The target is a DUF5069 domain-containing protein.

Target sequence: MKIEGLRSPQKKVGGLYHFGRMIDKIRLFYDDKLPKEYLSFRGLSAGLDGHLCGFLEINYDQLEERVKAGGTDKEILEWCYVDGHRPNKVQVRIWNGFVSKMGWRDLFLKFVNNIKKQAGIEDRDDIVTLFDLIGLDEGD

Starting antibody Fv, with each chain numbered sequentially: VH: EVQLVESGGGLVQPGGSLRLSCAASGFTFSILSMHWVRQAPGKGLEWVASIYQDGSYTYYADSVKGRFTISADTSKNTAYLQMNSLRAEDTAVYYCARDSGSSIFTFALAYWGQGTLVTVSS VL: DIQMTQSPSSLSASVGDRVTITCRASQSIFTFLAWYQQKPGKAPKLLIYSASTLQSGVPSRFSGSRSGTDFTLTISSLQPEDFATYYCQQYFVVPLTFGEGTKVEIK

The predicted pose of the binder on its target:
């Protein structure tokens, strides 16, 4: 299902995968435009939002309040850096490598395989990661 | 609007066979699964079987594995449950159900048929 | 297999009461939990999916929450039409499994 205003997790802000999408979900939620299917993933500690907030050393609820106050992606990211962790280039590469491979030979393998089983796509060897699943679900 | 209508229930003796049908209409197709869930008299809900992508993948509860076969006919927009070697403990109302099809992450059973009663008694 | 432990098995309540029903999953199911309402002689009706998201057309007095593997359905002010049996169900893995049900009866 393609959602207007929701970026793929592969779109970068400040060099980081998923940051733009996390902010898009917050903006869409408070505009009453985020589909109900996405609500349980908002700030989920075991999900993409939770991992990114952990990497940036920020609190998701505080991030929500900052996003509600407005501003650009860049301004919000700088707010995260002031109160949290500013990654260097190596750390950005490590985050992007981790998050883009979630589901491949890691702790999320069973999660991805369970979703594939229930979606009837177990034979799809081109669908391996959570990013792959999101792309399939959203028609990328 | 989405509708699911079960049929084919009835009285059958132990060891007998019965075929249930679930006719579906009103779906916007993207990812399709159909499920059978049963409820014995005075008891809770029990998942029985699931079919995905018109038969590419099928799954069964251990209690029915080897005896029941789920299938689909896309030209008729209908799922089936073939029940063989029926036992008294298979007596239940059988519901067909499906998810909304809006996301591969959402498999909650949004649509249910009215149910069809299967009674296995000598 | 994932076992869903639902409690209580029954409860009696008056119109206007706050009612709380709980489910515990035997292992992580993330947010892949649904709540259903069933009235006698009728099919189950989806109330809540993804642990806390209301299905379209469900009154806002119904809410769901999650803490780890513990899930809660709350009816903030019970109405006459809410006397029914409620089931939780995990849909993270096959086999799909339901809680044992909670019958909500008039006091």
């Amino acid at each position: 299902m393609k959602i207007e205003g929701l970026r793929s997790p592969q779109k970068k802000v400040g060099g980081l995968y998923h940051f733009g999408r996390m902010i898009d979900k917050i903006r869409l939620f408070y505009d009453d435009k985020l589909p109900k299917e996405y609500l349980s993933f908002r700030g989920l500690s075991a999900g993409l939002d939770g991992h990114l907030c952990g990497f940036l050393e920020i609190n998701y609820d505080q991030l929500e309040e900052r996003v509600k106050a407005g501003g650009t992606d860049k301004e919000i990211l700088e707010w995260c850096y002031v109160d949290g962790h500013r990654p260097n280039k190596v750390q950005v590469r490590i985050w992007n490598g981790f998050v883009s491979k979630m589901g491949w030979r890691d702790l999320f393998l069973k999660f991805v395989n369970n979703i594939k089983k229930q979606a009837g796509i177990e034979d799809r060897d081109d669908i391996v990661t959570l990013f792959d699943l999101i792309g399939l679900d959203e028609g990328d | 609007e989405v509708q699911l209508v079960e049929s084919g229930g009835g009285l059958v003796q132990p060891g007998g066979s019965l075929r249930l049908s679930c006719a579906a209409s009103g779906f916007t197709f993207s990812i399709l699964s159909m499920h059978w869930v049963r409820q014995a008299p005075g008891k809770g809900l029990e998942w029985v079987a699931s079919i995905y992508q018109d038969g590419s993948y099928t799954y069964y509860a251990d209690s029915v594995k080897g005896r029941f076969t789920i299938s689909a006919d896309t030209s008729k927009n209908t799922a089936y449950l073939q029940m063989n070697s029926l036992r008294a403990e298979d007596t239940a109302v059988y519901y067909c159900a499906r998810d909304s099809g809006s996301s591969i992450f959402t498999f909650a059973l949004a649509y249910w048929g009215q149910g069809t009663l299967v009674t296995v008694s000598s | 297999d994932i076992q869903m432990t639902q409690s209580p098995s029954s409860l009696s309540a008056s119109v206007g009461d706050r009612v709380t029903i709980t489910c515990r999953a035997s292992q992580s199911i993330f947010t892949f939990l649904a709540w259903y309402q069933q009235k006698p002689g009728k099919a189950p009706k989806l109330l809540i999916y993804s642990a806390s998201t209301l299905q379209s057309g469900v009154p806002s007095r119904f809410s769901g929450s999650r803490s780890g593997t513990d899930f809660t359905l709350t009816i903030s002010s019970l109405q006459p039409e809410d006397f029914a049996t409620y089931y939780c169900q995990q849909y993270f893995v096959v086999p799909l499994t339901f809680g044992e049900g909670t019958k909500v009866e008039i006091k």

All structures here are computed rather than measured, so read every effect on binding as a prediction.

Computed for heavy Ile104→Tyr: much weaker binding to the target. In the starting design, this CDR-H3 isoleucine rests against target Ala119, Leu133 and Asp137, and its backbone hydrogen-bonds to Asp137. The variant has no reliable pose, so it is only an inference that the larger, more polar ring suits the site less well. The starting design remains the incumbent, the best so far and the base for the next step.

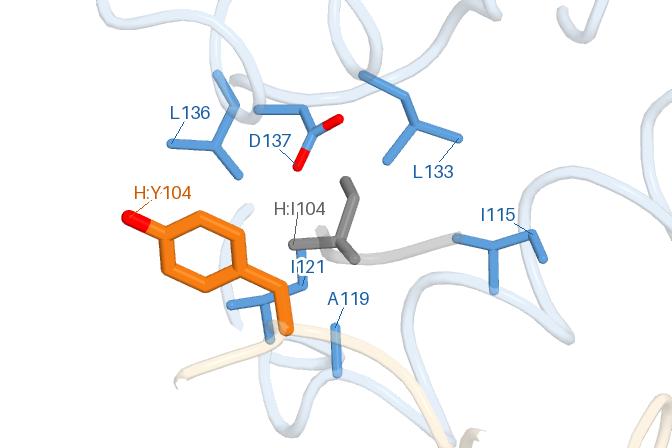
Heavy Ile104→Tyr laid onto the earlier pose near target Ala119, Leu133 and Asp137, with the old side chain gray, the new one orange and target residues blue. The close-ups each come from a single predicted structure, whose polar contacts are dashed; a bond that most other predictions lack is treated as absent in the text.

Heavy Tyr57→Gly + heavy Ser102→Gly is tried; binding drops sharply, per the model. Heavy Tyr57 in CDR-H2 lies along the target loop from Gly120 to Asp123 and hydrogen-bonds to Asp123, while heavy Ser102 in CDR-H3 bonds to target Glu37. Glycines remove both side chains and may loosen the loops, but the variant cannot be placed with confidence and neither replacement can be singled out. The incumbent stays.

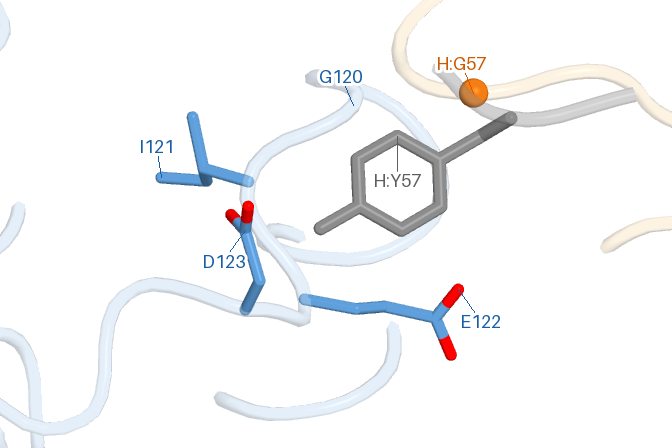
Heavy Tyr57→Gly beside target Gly120, Ile121, Glu122 and Asp123.

Following light Phe92→Tyr + light Val94→Ile, the antibody is predicted to bind much more strongly. Both positions are in CDR-L3. Light Tyr92 keeps the ring contacts with target Phe111 and Asn114 and the backbone bond to target Gln118, and adds a hydrogen bond to Asn114. Light Ile94 settles against target Lys117, which the shorter valine only grazed. Either gain may outweigh the loss of heavy Tyr57's contact with target Ile121 and heavy Tyr59's bond to the target Lys117 backbone. Both replacements are carried forward.

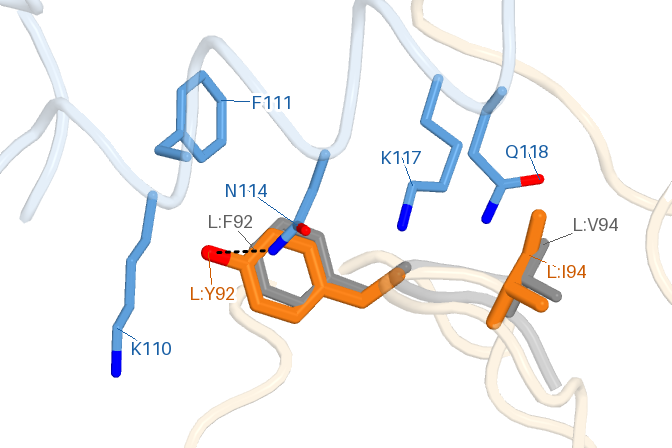
Light Phe92→Tyr + light Val94→Ile with target Phe111, Asn114, Lys117 and Gln118.

Computed for heavy Tyr52→Phe + heavy Ser102→Asp: much weaker binding. In the incumbent, heavy Tyr52 of CDR-H2 lies against target Gln118 and Gly120, and heavy Ser102 bonds to target Glu37. No dependable pose emerges for the variant. Repulsion between the new aspartate and that glutamate is a plausible cause, though the missing tyrosine hydroxyl could also matter. Neither replacement is kept.

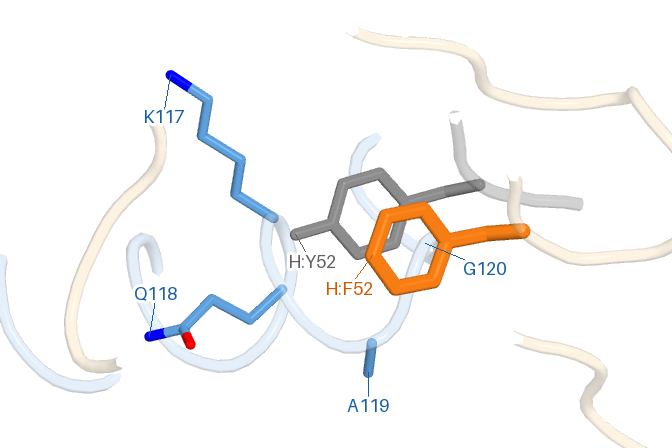
Heavy Tyr52→Phe beside target Gln118, Ala119 and Gly120.

Heavy Ile104→Val + light Leu54→Val is tried; modeled binding drops. Heavy Val104 retains the contacts with target Ala119 and Asp137 but, being a carbon shorter, no longer reaches target Leu133. In CDR-L2, light position 54 loses its backbone hydrogen bond to target Lys36. Either loss could account for the decline, and the incumbent stands.

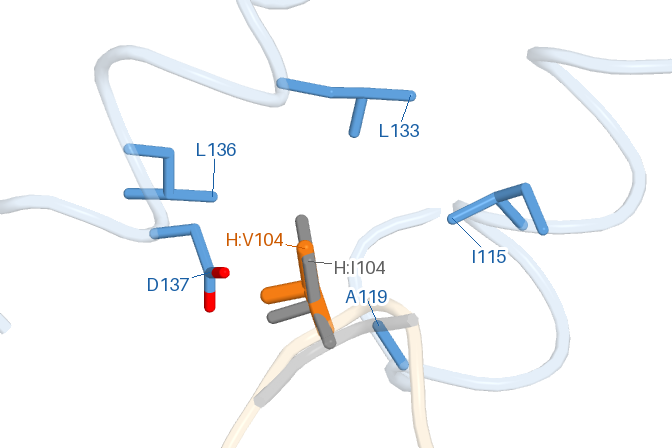
Heavy Ile104→Val with target Ala119, Leu133 and Asp137.

Following heavy Phe105→Tyr + light Tyr91→His, the antibody is expected to bind far more weakly. Heavy Phe105 in CDR-H3 occupies a largely hydrophobic pocket formed by target Phe41, Ile115, Leu130, Leu133, Ile134 and Asp137. Light Tyr91 in CDR-L3 bonds through its backbone to target Gln118. Burying a hydroxyl in that pocket is probably costly, but the variant's pose is uncertain and the histidine may share the blame. The pair is dropped.

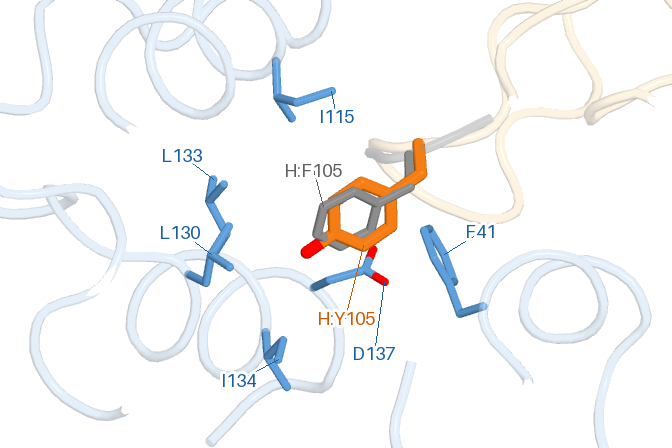
Heavy Phe105→Tyr among target Phe41, Ile115, Leu130, Leu133 and Ile134.

Computed for light Leu96→Asn: tighter binding. The CDR-L3 leucine only brushes target Gln118, whereas the asparagine hydrogen-bonds to it. Heavy Tyr52 also gains a bond to that glutamine's backbone and a contact with target Ala119, while light Val93 leaves target Asn114. This lone replacement earns the credit, probably because it gives the glutamine's amide a polar partner, and it joins the incumbent.

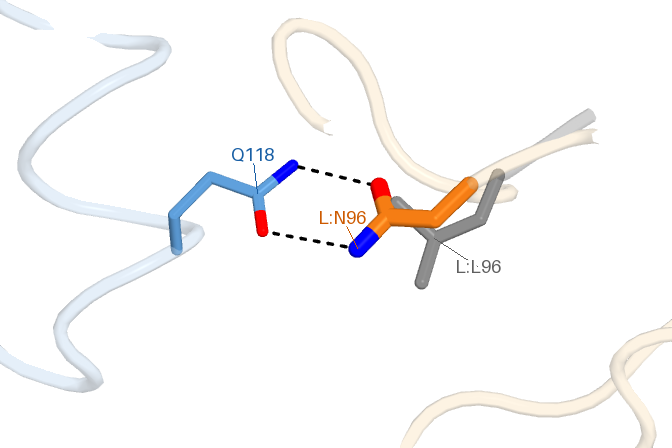
Light Leu96→Asn beside target Gln118.

Heavy Tyr59→Trp + light Tyr49→His is tried; binding falls, per the model. The CDR-H2 tryptophan lacks the tyrosine's hydrogen bond to target Glu122. Light position 49, in the framework, hardly meets target Lys36 and Glu37 with either side chain. Heavy Tyr52 also loses its packing against target Ala119, as does heavy Ser102 against target Glu37, so the cost may be spread across the interface. The incumbent is unchanged.

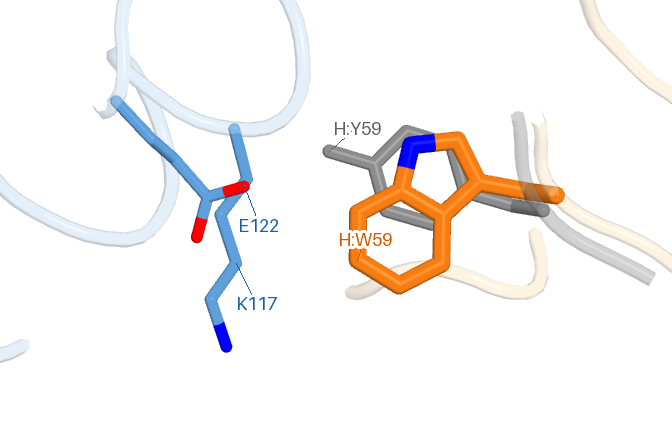
Heavy Tyr59→Trp with target Lys117 and Glu122.

Following light Thr31→Gln + light Asn96→Leu, the antibody is predicted to bind much more weakly. Light Gln31 in CDR-L1 hydrogen-bonds to target Ser40 but gives up the threonine's contact with target Leu44. Restoring the leucine removes the bond to target Gln118. Contacts of heavy Tyr52 with target Ala119 and light Phe30 with target Ala46 also disappear. Undoing the earlier gain likely explains part of the drop, and the incumbent keeps light Thr31 and Asn96.

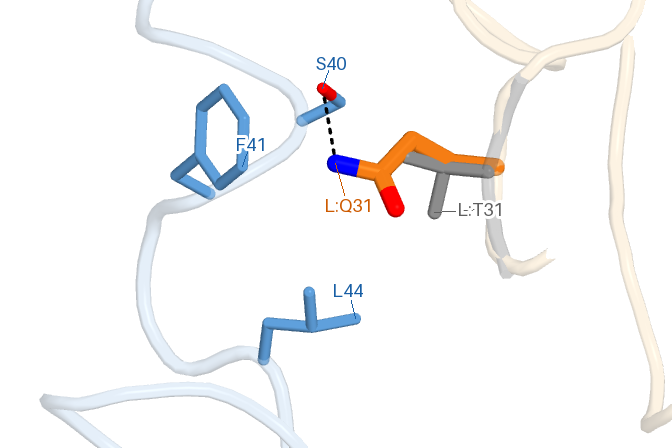
Light Thr31→Gln beside target Ser40, Phe41 and Leu44.

Computed for heavy Ser102→Leu + heavy Phe107→Met: tighter binding. Heavy Leu102 leans on target Glu37 without the serine's hydrogen bond, and heavy Met107 keeps contact with target Gln118 but not Ala119. These direct contacts do not explain the gain. CDR-H3 may seat better as a whole, since heavy Ile104 now meets target Ile115 and heavy Thr106 meets target Glu37, although light Ile94 loses a contact with target Gln118. Both replacements enter the incumbent.

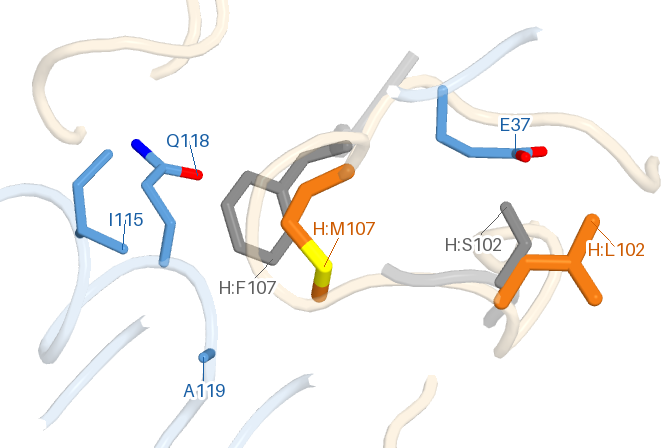
Heavy Ser102→Leu + heavy Phe107→Met with target Glu37, Ile115, Gln118 and Ala119.

Heavy Tyr57→Trp + light Tyr91→Gln is tried; predicted binding drops steeply. The tryptophan still covers the target loop and bonds to its Gly120 backbone, but forfeits the tyrosine's bonds to the side chain and backbone of target Asp123. Light position 91 loses its backbone bond to target Gln118. New contacts of heavy Tyr59 with target Lys117 and light Ile94 with target Gln118 apparently do not compensate. The incumbent stays.

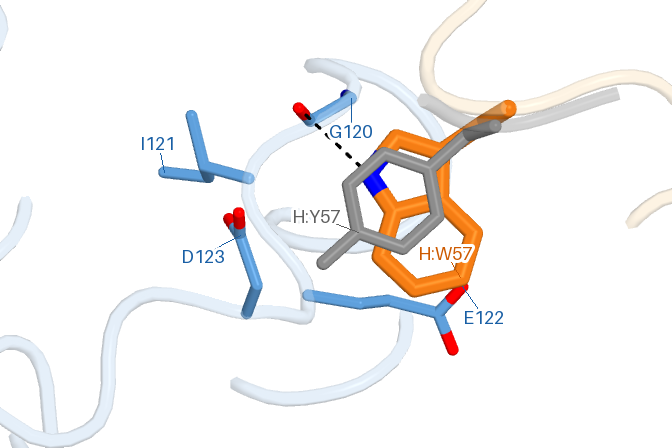
Heavy Tyr57→Trp beside target Gly120, Ile121, Glu122 and Asp123.

Following heavy Tyr59→Glu + light Phe30→Tyr, the antibody is expected to bind about as strongly as before. Heavy Glu59 trades a hydrogen bond to target Glu122 for a like charge close to it. Light Tyr30 in CDR-L1 sits against target Ala46 and Phe111, as the phenylalanine did. The contacts suggest a penalty and do not explain why none appears. Neither replacement is adopted.

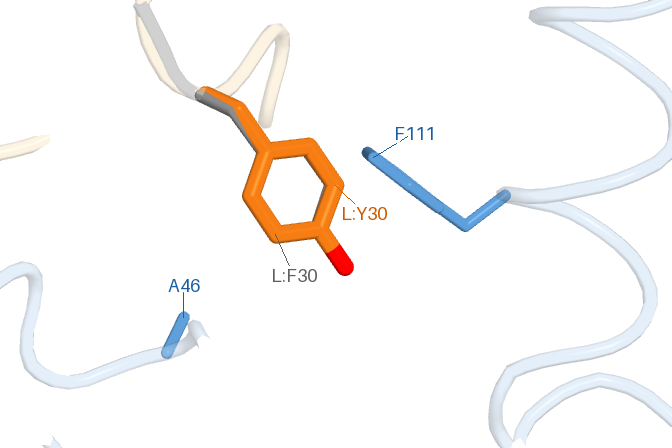
Light Phe30→Tyr with target Ala46 and Phe111.

Computed for heavy Tyr52→Lys + light Thr31→Ile: tighter binding. Heavy Lys52 gives up some ring packing but preserves the bond to the target Gln118 backbone and the contact with target Gly120. Light Thr31 touches only target Ser40 in the incumbent, while the isoleucine also reaches the hydrophobic Phe41 and Leu44 beside it. Light Ser50 and Ser52 gain hydrogen bonds to target Ser40, and heavy Met107 picks up target Ala119. Better nonpolar packing is a plausible reason, though the step does not separate the replacements. Both are carried forward.

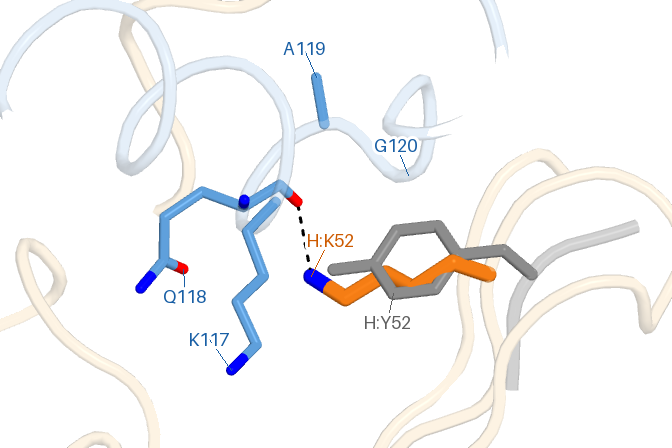
Heavy Tyr52→Lys beside target Lys117, Gln118, Ala119 and Gly120.

Heavy Ser103→Glu + light Tyr92→Asp is tried; binding falls sharply, per the model. In the incumbent, heavy Ser103 of CDR-H3 bonds to target Asp137, and light Tyr92 covers target Phe111 and Asn114. The variant docks differently. Heavy Glu103 forms salt bridges with target Arg21 and Lys25 but lies near target Asp49, and light Asp92 pairs with target Lys117. These new salt bridges seem a poor exchange for the original fit, and the incumbent stands.

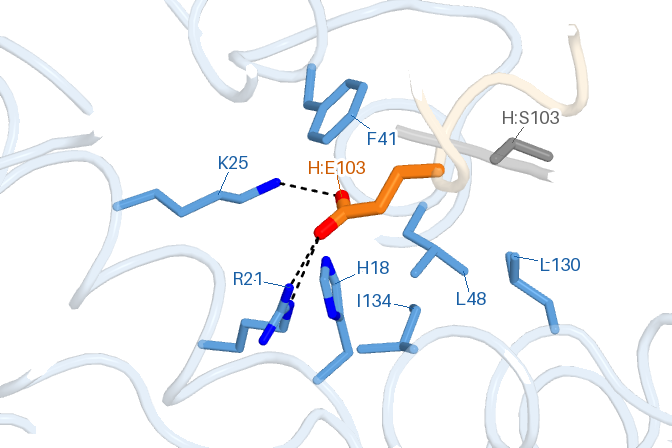
Heavy Ser103→Glu, with the old binder laid onto the new pose, near target Arg21, Lys25, Phe41 and Leu48.

Following heavy Ile104→Tyr + light Ile31→Ser, the antibody is predicted to bind more weakly. In this background the tyrosine is accommodated, keeping target Ala119 and Asp137 but touching target Leu136 instead of Leu133. Light Ser31 makes no lasting contact, light Phe32 loses target Phe41, and light Ser50 and Ser52 lose their bonds to target Ser40. The tyrosine was unfavorable alone in the first step, so both replacements may contribute. Neither is kept.

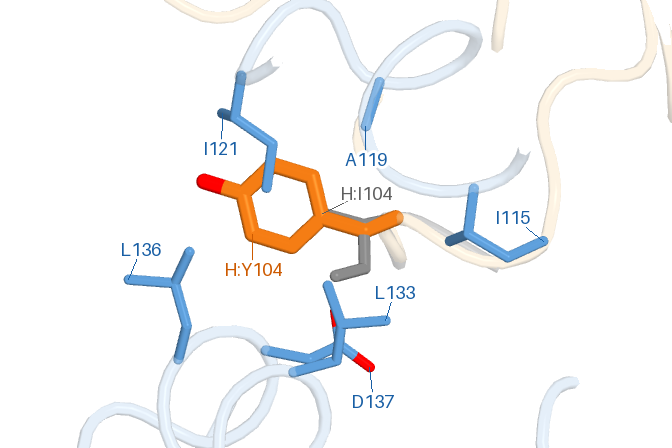
Heavy Ile104→Tyr with target Ala119, Leu133, Leu136 and Asp137.

The best design is the last incumbent, which carries heavy Tyr52→Lys + Ser102→Leu + Phe107→Met and light Thr31→Ile + Phe92→Tyr + Val94→Ile + Leu96→Asn. It is predicted to bind far more strongly than the starting design, and its interface is modeled with confidence.

Final sequence: VH: EVQLVESGGGLVQPGGSLRLSCAASGFTFSILSMHWVRQAPGKGLEWVASIKQDGSYTYYADSVKGRFTISADTSKNTAYLQMNSLRAEDTAVYYCARDSGLSIFTMALAYWGQGTLVTVSS VL: DIQMTQSPSSLSASVGDRVTITCRASQSIFIFLAWYQQKPGKAPKLLIYSASTLQSGVPSRFSGSRSGTDFTLTISSLQPEDFATYYCQQYYVIPNTFGEGTKVEIK

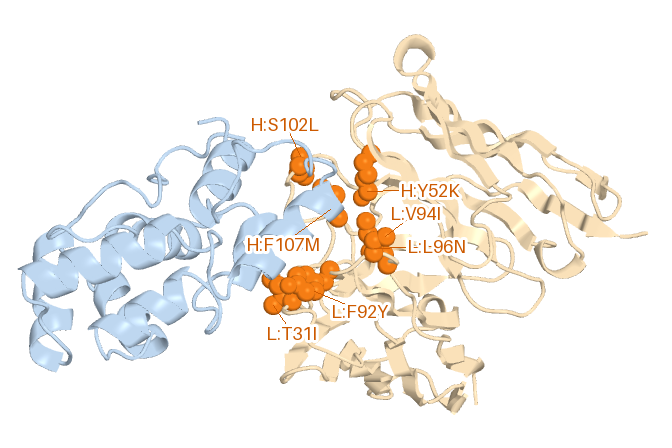
The whole final complex, with the target pale blue, the binder pale orange and side chains that differ from the start as orange spheres.

Against this target, the predictions favor a hydrophobic CDR-H3 tip, with heavy Phe105 in the pocket around target Phe41, Ile115 and Ile134, and heavy Ile104 reaching target Leu133. Alongside it, they favor aromatic rings at light 30, 32 and 92 around target Phe111, and a nonpolar side chain such as isoleucine at light 31 against target Phe41 and Leu44. The favored polar contacts center on target Gln118, held by light Asn96, the backbone of light 91 and 92, and a donor such as lysine at heavy 52. Heavy Tyr57 supplies the bonds to target Asp123, and the small heavy Ser103 bonds to target Asp137.

The predictions disfavor tyrosine at heavy 104 and leucine at light 96. Other cautions are less certain because they come from paired replacements: shortening heavy 104, adding a hydroxyl at heavy 105, replacing heavy Tyr57 or light Tyr91, putting serine or glutamine at light 31, and placing acidic side chains at heavy 102, heavy 103 or light 92.